# Nanobody mutants against a PIN domain nuclease

The target is a PIN domain nuclease from unclassified Syntrophobacterales.

Target sequence, possibly a single domain of the protein: MIAVDTNILVRYAVKDDRRQTLLATNFLASHQCYVLKTVLLELIWVLSSPLGYQLGRAMVVGRVRHILGLPTVAMEEALQAAQALDWYLGLVQSCRLNQILTNDSGY

Starting nanobody, numbered sequentially along the chain: QVQLVESGGGLVQPGGSLRLSCAASRSSRLGYLVGWYRQAPGKERESVASHVLGGGTNYADSVKGRFTISRDNAKNTVYLQMNSLKPEDTAVYYCTTQASPFDDPSWGQGTQVTVSS

Predicted complex (target, then binder):
């Protein structure tokens, strides 16, 4: 099992360079990969950062979940990571859920 | 904190070219993310281009195909090659770098680019 580099995950998630995307895809397909929590944080940062790809929360979560769902990928403390992704996405949804509970026709 | 020194801004006619440079001081290094932002009068600051260490690049749709970001790690410098310049590209251009999600980004002072006939 190999601890995967953030760069490989970024290339796979973004697919903005054809050659690097193919290399990352082949790496993730041919190795049993392990994602550390620090690497997950860096991936989210690169995808969401104003200096990076500026992806919205839903897009970031969708791409991260896709990677963590790959058959060759294992996540450090996977249950905690899944909960963190729910909270990251749900910060806005929690605010709207309270509004929905007070106004059924609104949401 | 990384000290950034920008150069290459100026006045240019529509259709012209400029090359912006941004060097980190000799005592510091460009971080994992580097990029260029711009801010036009009366508008919000917007991302122009970014470069991920060891990886690819990203561009705003408005500059795709005209601007090229590049990074020279040996010179500790990031560049923005701006071709086919338009009046809409008139702005203060800032370089920035960030080493990790736990560090604050460092910003240059900005360099004015004016595209006018």
């Amino acid at each position: 099992m190999i601890a995967v580099d953030t760069n490989i995950l970024v290339r796979y998630a973004v697919k903005d360079d054809r050659r690097q995307t193919l290399l990352a895809t082949n790496f993730l397909a041919s190795h049993q990969c392990y994602v550390l929590k620090t690497v997950l944080l860096e991936l989210i940062w690169v995808l969401s950062s104003p200096l990076g790809y500026q992806l919205g929360r839903a897009m970031v979560v969708g791409r991260v979940r896709h990677i963590l769902g790959l058959p060759t990928v294992a996540m450090e403390e996977a249950l905690q990571a899944a909960q963190a992704l729910d909270w990251y996405l749900g910060l806005v949804q929690s605010c709207r859920l309270n509004q929905i509970l007070t106004n059924d026709s609104g949401y | 904190q990384v000290q950034l020194v920008e150069s290459g801004g100026g006045l240019v006619q529509p259709g012209g070219s400029l090359r912006l440079s941004c060097a980190a001081s000799r005592s510091s290094r460009l971080g994992y993310l580097v990029g260029w932002y711009r801010q036009a009068p009366g508008k919000e600051r917007e991302s122009v281009a970014s470069h991920v260490l060891g990886g690819g690049t990203n561009y705003a749709d408005s500059v795709k195909g005209r601007f090229t970001i590049s990074r020279d790690n040996a010179k500790n410098t990031v560049y923005l090659q701006m071709n086919s310049l338009k009046p809409e590209d008139t702005a203060v251009y800032y370089c920035t770098t960030q080493a990790s999600p736990f560090d604050d980004p460092s910003w240059g002072q900005g360099t004015q680019v004016t595209v006018s006939s």

All structures and outcomes here are computed rather than measured, with each design judged by its predicted interface.

## 1. Position 52

Changing the nanobody's V to L at position 52, in CDR2, gives a mutant that ranks worse than the starting design. The valine rests against target V46 and Y53, whereas the leucine version cannot be placed reliably on the target. The longer side chain may fit poorly in these surroundings, and valine stays.

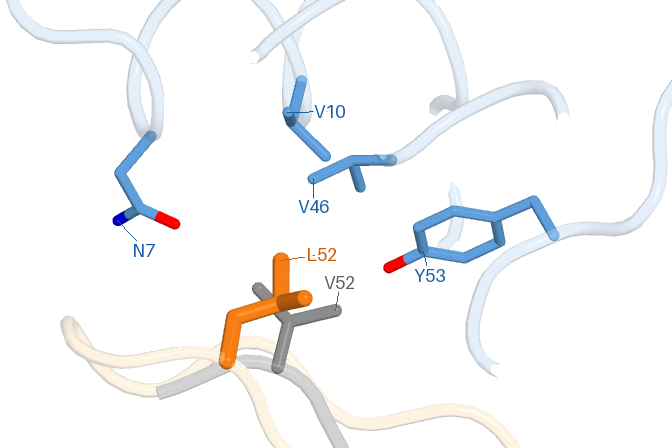
V to L at position 52 with target N7, V10, V46 and Y53; close-ups show the old side chain in gray, the new in orange and target residues in blue. Each close-up shows one of several predicted models, with close polar atoms joined by dashes; only those that persist from model to model count as bonds in the text.

## 2. Position 53

With L to D at position 53, also in CDR2, the design ranks better. The leucine only grazes target N7, and the aspartate only grazes target R11. Nearby, the backbones of binder G54 and G56 gain hydrogen bonds to target R11 and D16, and binder V52 meets target G52, although binder S47 and S50 lose their hydrogen bonds. An acidic residue near an arginine is plausibly favorable, but no salt bridge appears, so the benefit may come from how the loop settles. D53 is carried forward.

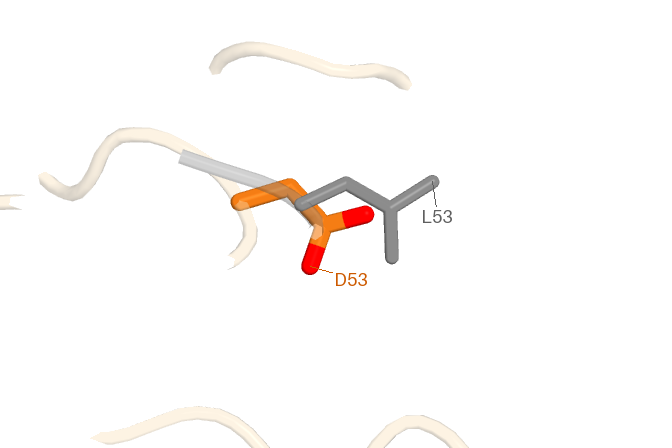
L to D at position 53, with no target residue near enough to draw.

## 3. Position 55

G to D at position 55 ranks far worse than the best design so far. This CDR2 glycine lies lightly against target R11, D16 and Y53, and the mutant has no dependable binding arrangement. Aspartate may crowd the loop, repel target D16 or disfavor a backbone shape that glycine allows. Glycine is kept.

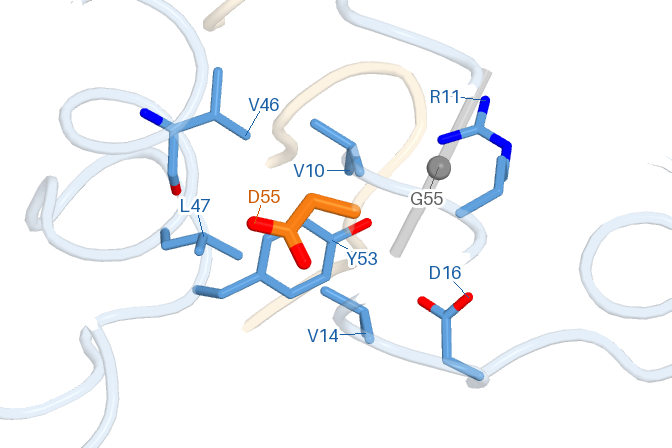
G to D at position 55, overlaid on the earlier design's pose, with target residues including R11, D16 and Y53.

## 4. Positions 32 and 52

Pairing Y to R at position 32, in CDR1, with V to L at position 52 produces a mutant that ranks far better. Binder Y32 hydrogen-bonds to target N7 and lies against W45 and V46. Arginine preserves the N7 bond and the W45 contact while adding a salt bridge to target E42, a charge pairing that tyrosine cannot offer. At binder position 52, valine's contacts with target G52 and Y53 give way to leucine's hydrophobic contacts with V10 and V46.

The nanobody also shifts on the target. Binder Y37, S47 and S50 gain hydrogen bonds to the target loop at P50, Q54 and G52, respectively, while the CDR2 backbone bonds gained in mutant 2 disappear. Leucine's effect may therefore depend on its context, though this pair does not separate the two contributions. Both mutations are carried forward.

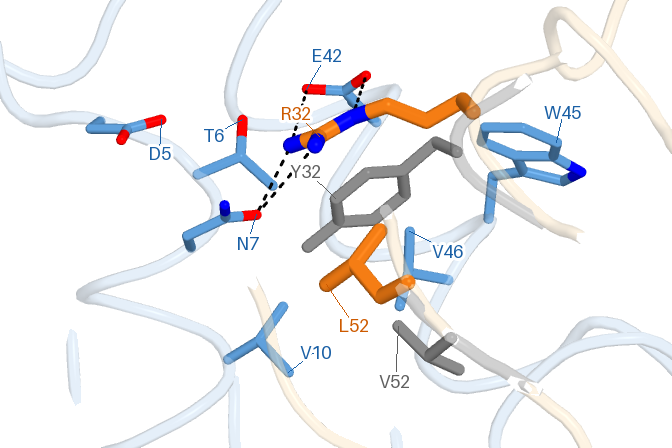
Y to R at position 32 and V to L at position 52, with target residues including N7, V10, E42, W45 and V46.

## 5. Positions 56, 57 and 100

The combination of G to K at position 56, T to P at position 57 and S to D at position 100 ranks far worse. Binder G56 and T57, in CDR2, skim target D16 and Y53, with G56 also near R11, and S100 in CDR3 skims target W45. The mutant's placement is uncertain. Lysine's bulk or proline's rigidity could disturb CDR2, but no single mutation can be blamed, and none is kept.

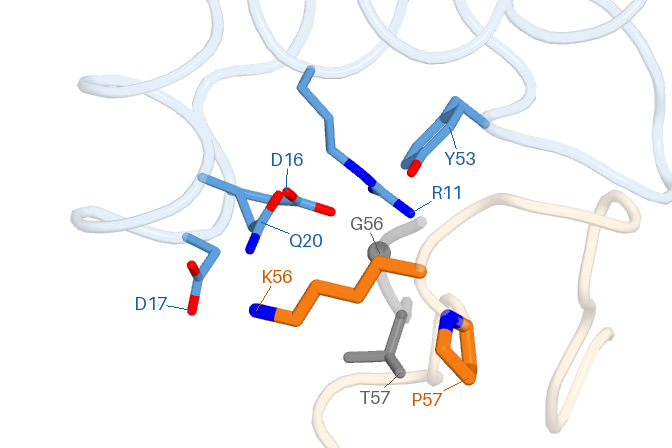
G to K at position 56 and T to P at position 57, with target residues including R11, D16 and Y53.

## 6. Positions 52 and 55

A mutant carrying L to K at position 52 and G to A at position 55 also ranks far worse. Binder L52 sits against target V10 and V46, and the backbone of binder G55 hydrogen-bonds to target R11. No reliable complex is predicted after the change. Lysine would bring a charge to a hydrophobic patch, and even alanine might strain a turn built around glycine. Both are discarded.

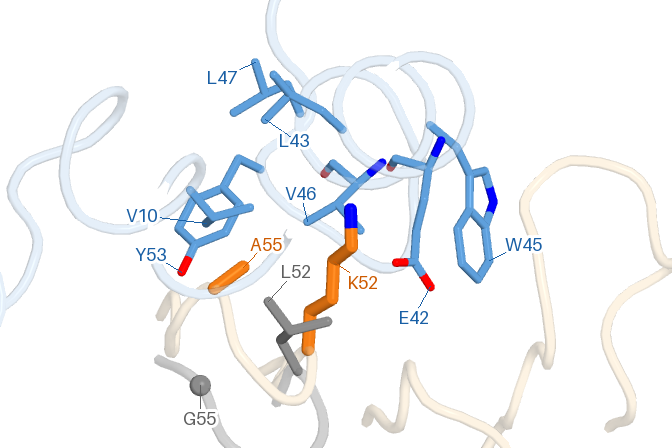
L to K at position 52 and G to A at position 55, overlaid on the earlier design's pose, with target residues including V10 and V46.

## 7. Position 32

Reverting R to Y at position 32 ranks far worse than the best design so far. Tyrosine still hydrogen-bonds to target N7 and touches W45, and it adds contact with V46, but the salt bridge to E42 is gone. Binder G54 also loses its backbone bond to target N7. This single change shows that arginine matters greatly when L52 is present, probably because it combines charge pairing with hydrogen bonding. R32 stays.

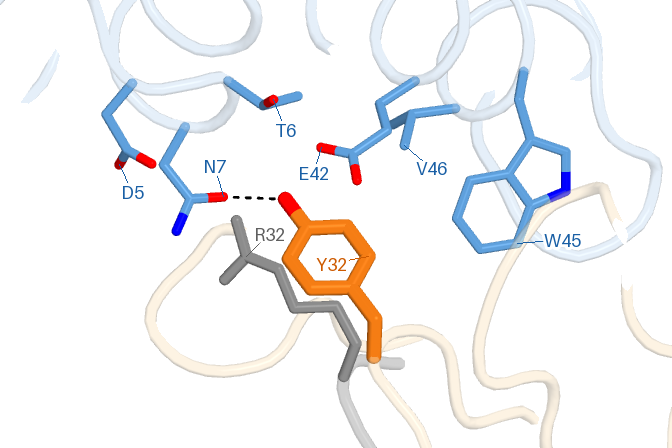
R to Y at position 32, with target residues including N7, E42, W45 and V46.

## 8. Positions 32 and 104

When R to K at position 32 accompanies D to P at position 104, the result ranks far worse. Lysine retains the salt bridge to target E42 and the contact with W45, but loses the hydrogen bond to N7. Binder position 104, in CDR3, has no persistent target contact with either residue. Positive charge alone may be insufficient at 32, although proline could also alter CDR3 indirectly. Neither mutation is retained.

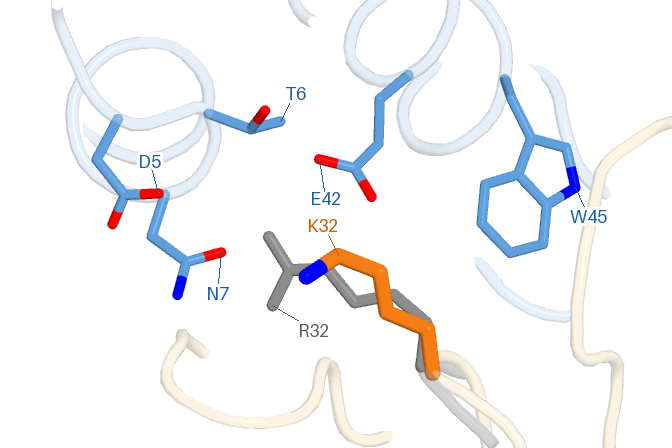
R to K at position 32, with target residues including N7, E42 and W45.

## 9. Positions 57 and 58

Together, T to A at position 57 and N to D at position 58 rank far worse. Binder T57 is marginal to the interface, but its CDR2 neighbor N58 hydrogen-bonds to the backbone of target G52 and lies against target Y53. The mutant lacks a trustworthy predicted position. Aspartate has no side-chain hydrogen-bond donor, which could explain the result if asparagine donates to that backbone, but alanine's part is unresolved. The pair is dropped.

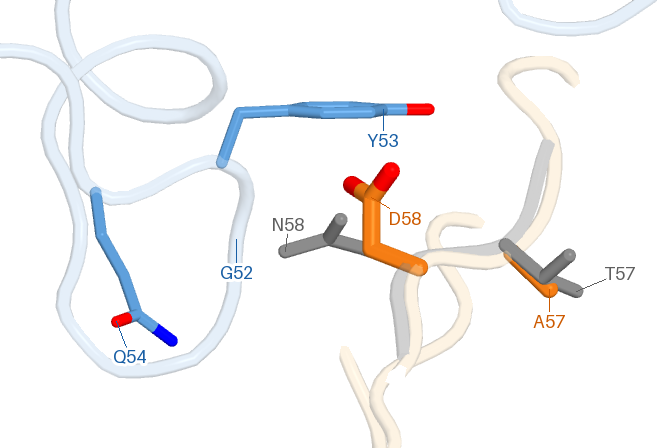
N to D at position 58 and T to A at position 57, overlaid on the earlier design's pose, with target G52, Y53 and Q54.

## 10. Positions 34, 57 and 105

V to A at position 34, T to D at position 57 and P to A at position 105 yield a design that ranks better. In CDR1, binder position 34 gives up a faint contact with target L51. D57 brushes target D16 and Y53 just as threonine does. In CDR3, A105 rests against target L51, which proline does not consistently reach. That hydrophobic contact may help, but its effect is not isolated. All three mutations join the best design so far.

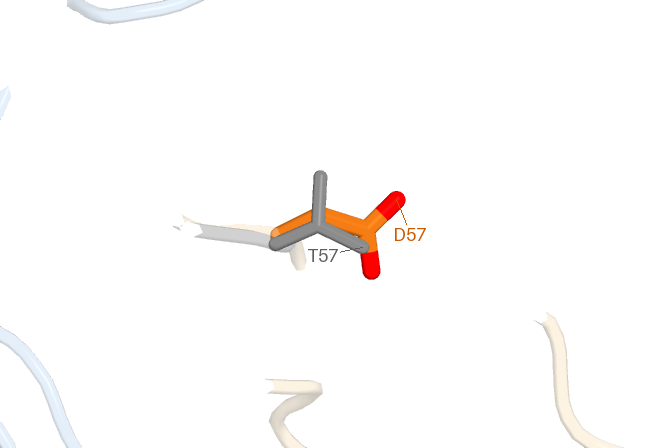
T to D at position 57, with no target residue within drawing range.

## 11. Positions 56, 102 and 105

Combining G to V at position 56, F to V at position 102 and A to Y at position 105 ranks far worse. Binder G56 is close to target R11 and Y53, while in CDR3 F102 touches target L41 and A105 touches L51. The mutant cannot be positioned with confidence. Shrinking F102 could remove hydrophobic contact, and enlarging the other two could cause crowding. None is adopted.

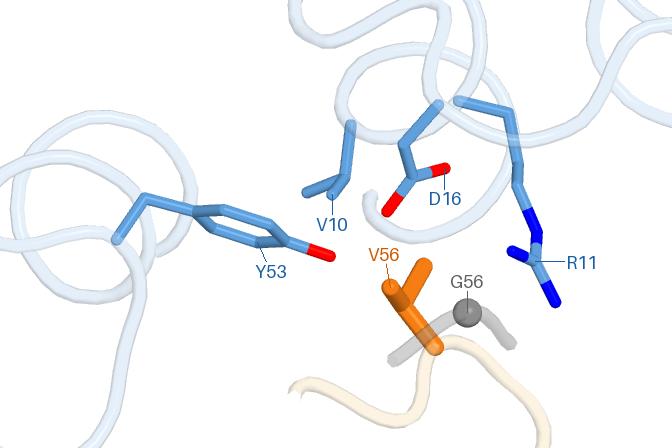
G to V at position 56, with target V10, R11, D16 and Y53.

## 12. Position 101

P to Y at position 101 leaves the ranking about the same. Both residues lie against target L41 and W45, so this CDR3 position seems to accept either ring as a partner for the hydrophobic surface. The best design so far keeps its proline.

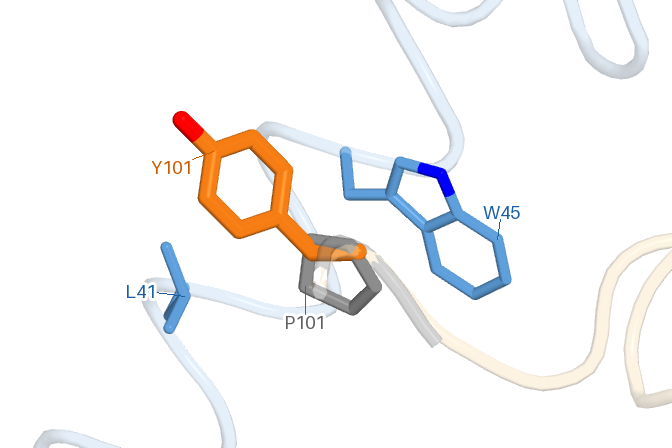
P to Y at position 101, with target L41 and W45.

## 13. Positions 57 and 100

The mutant with D to K at position 57 and S to Y at position 100 ranks far worse. Lysine loses aspartate's light contact with target D16 and Y53, and tyrosine, like serine, only skims target W45. Binder Q98 gains a hydrogen bond to target S49, and F102 gains contact with target I44 and W45. However, binder S47, S50 and G55 lose their hydrogen bonds to target Q54, G52 and R11. These losses may outweigh the CDR3 gains, and both mutations are set aside.

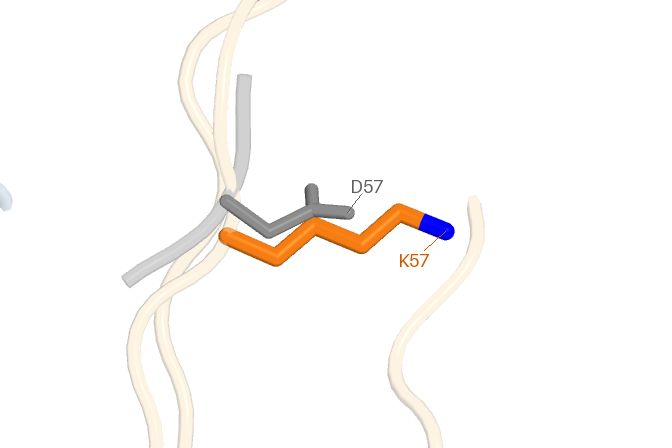
D to K at position 57, with no target residue close enough to show.

## 14. Positions 32 and 52

R to K at position 32 with L to I at position 52 ranks far worse. Here lysine keeps the hydrogen bond to target N7 and touches E42, but forms no salt bridge. Isoleucine contacts target V46 and Y53, giving up leucine's reach to N7 and V10. Target L51 gains contact with binder Y37 and S50 but loses A105. In neither lysine mutant does position 32 hold both polar interactions, suggesting that arginine's broader charged group suits the site, although each includes another mutation. R32 and L52 remain.

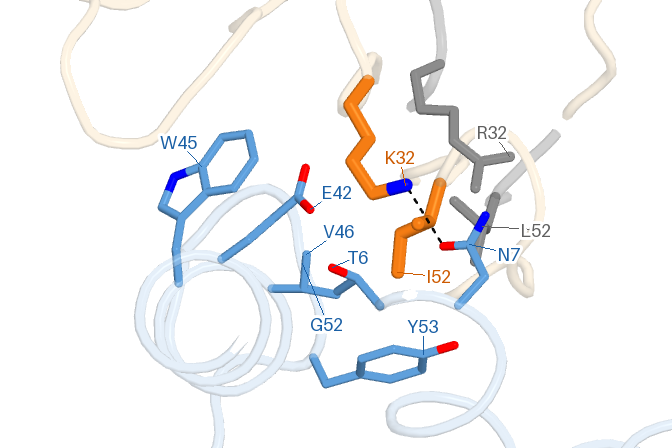
R to K at position 32 and L to I at position 52, with target residues including N7, E42, V46 and Y53.

## 15. Positions 54, 55 and 99

Introducing G to Y at position 54, G to D at position 55 and A to K at position 99 gives a design that ranks far worse. The binder's glycines make backbone hydrogen bonds to target N7 and R11, while A99 in CDR3 just reaches target W45. No convincing arrangement emerges for the mutant. The result is consistent with mutant 3 and a need for glycine at 55, though any of the three could contribute. None is carried forward.

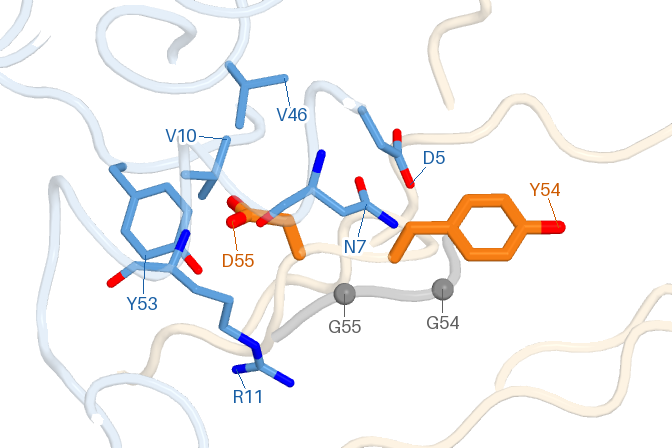
G to D at position 55 and G to Y at position 54, overlaid on the earlier design's pose, with target residues including N7 and R11.

## 16. Positions 54 and 97

G to D at position 54 together with T to F at position 97 ranks far worse. The backbone of binder G54 bonds to target N7, and T97 in CDR3 has only slight contact with target L51. The predicted placement is again unreliable. A side chain at 54 may disrupt the close backbone approach, or phenylalanine may be too bulky at 97. Neither is kept.

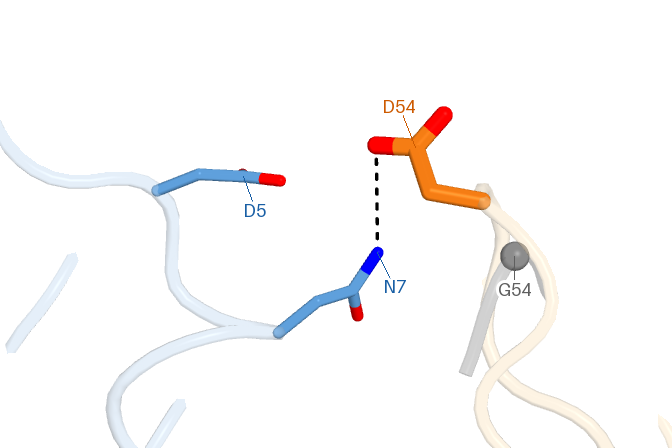
G to D at position 54, with target D5 and N7.

## What the predictions favor

The best design overall is mutant 10, which carries R32, A34, L52, D53, D57 and A105. It ranks far better than the start, and its interface is predicted with confidence.

Final nanobody sequence: QVQLVESGGGLVQPGGSLRLSCAASRSSRLGRLAGWYRQAPGKERESVASHLDGGGDNYADSVKGRFTISRDNAKNTVYLQMNSLKPEDTAVYYCTTQASPFDDASWGQGTQVTVSS

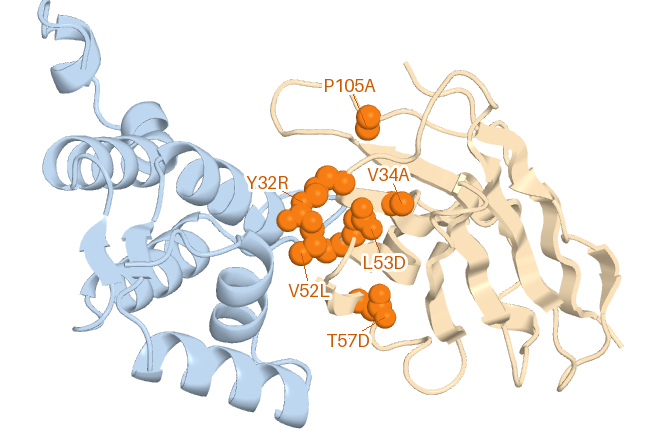
The final complex, with the target in pale blue, the binder in pale orange and side chains that differ from the start as orange spheres.

The predictions favor arginine at binder position 32, where it pairs with target E42, hydrogen-bonds to N7 and lies against W45. Alongside it, leucine at 52 covers target V10 and V46, although leucine ranks worse when introduced alone into the starting design. Aspartate is preferred to leucine at 53, and the glycines at 54 and 55 bring the binder's backbone to target N7 and R11.

Target L41, W45 and L51 appear to want largely nonpolar partners, supplied by binder L33, T96, P101, F102 and A105, with tyrosine tolerated at 101 and Q98 adding a hydrogen bond to W45. The target loop from P50 to Q54 is held by hydrogen bonds from binder Y37, S47, S50 and N58. Most of these positions are not tested individually.

The clearest changes to avoid are tyrosine at binder position 32 and aspartate at 55. On the weaker evidence of combined mutations, the predictions also disfavor lysine at 32, lysine or isoleucine at 52, aspartate at 58, and replacing any of the CDR2 glycines at 54 to 56.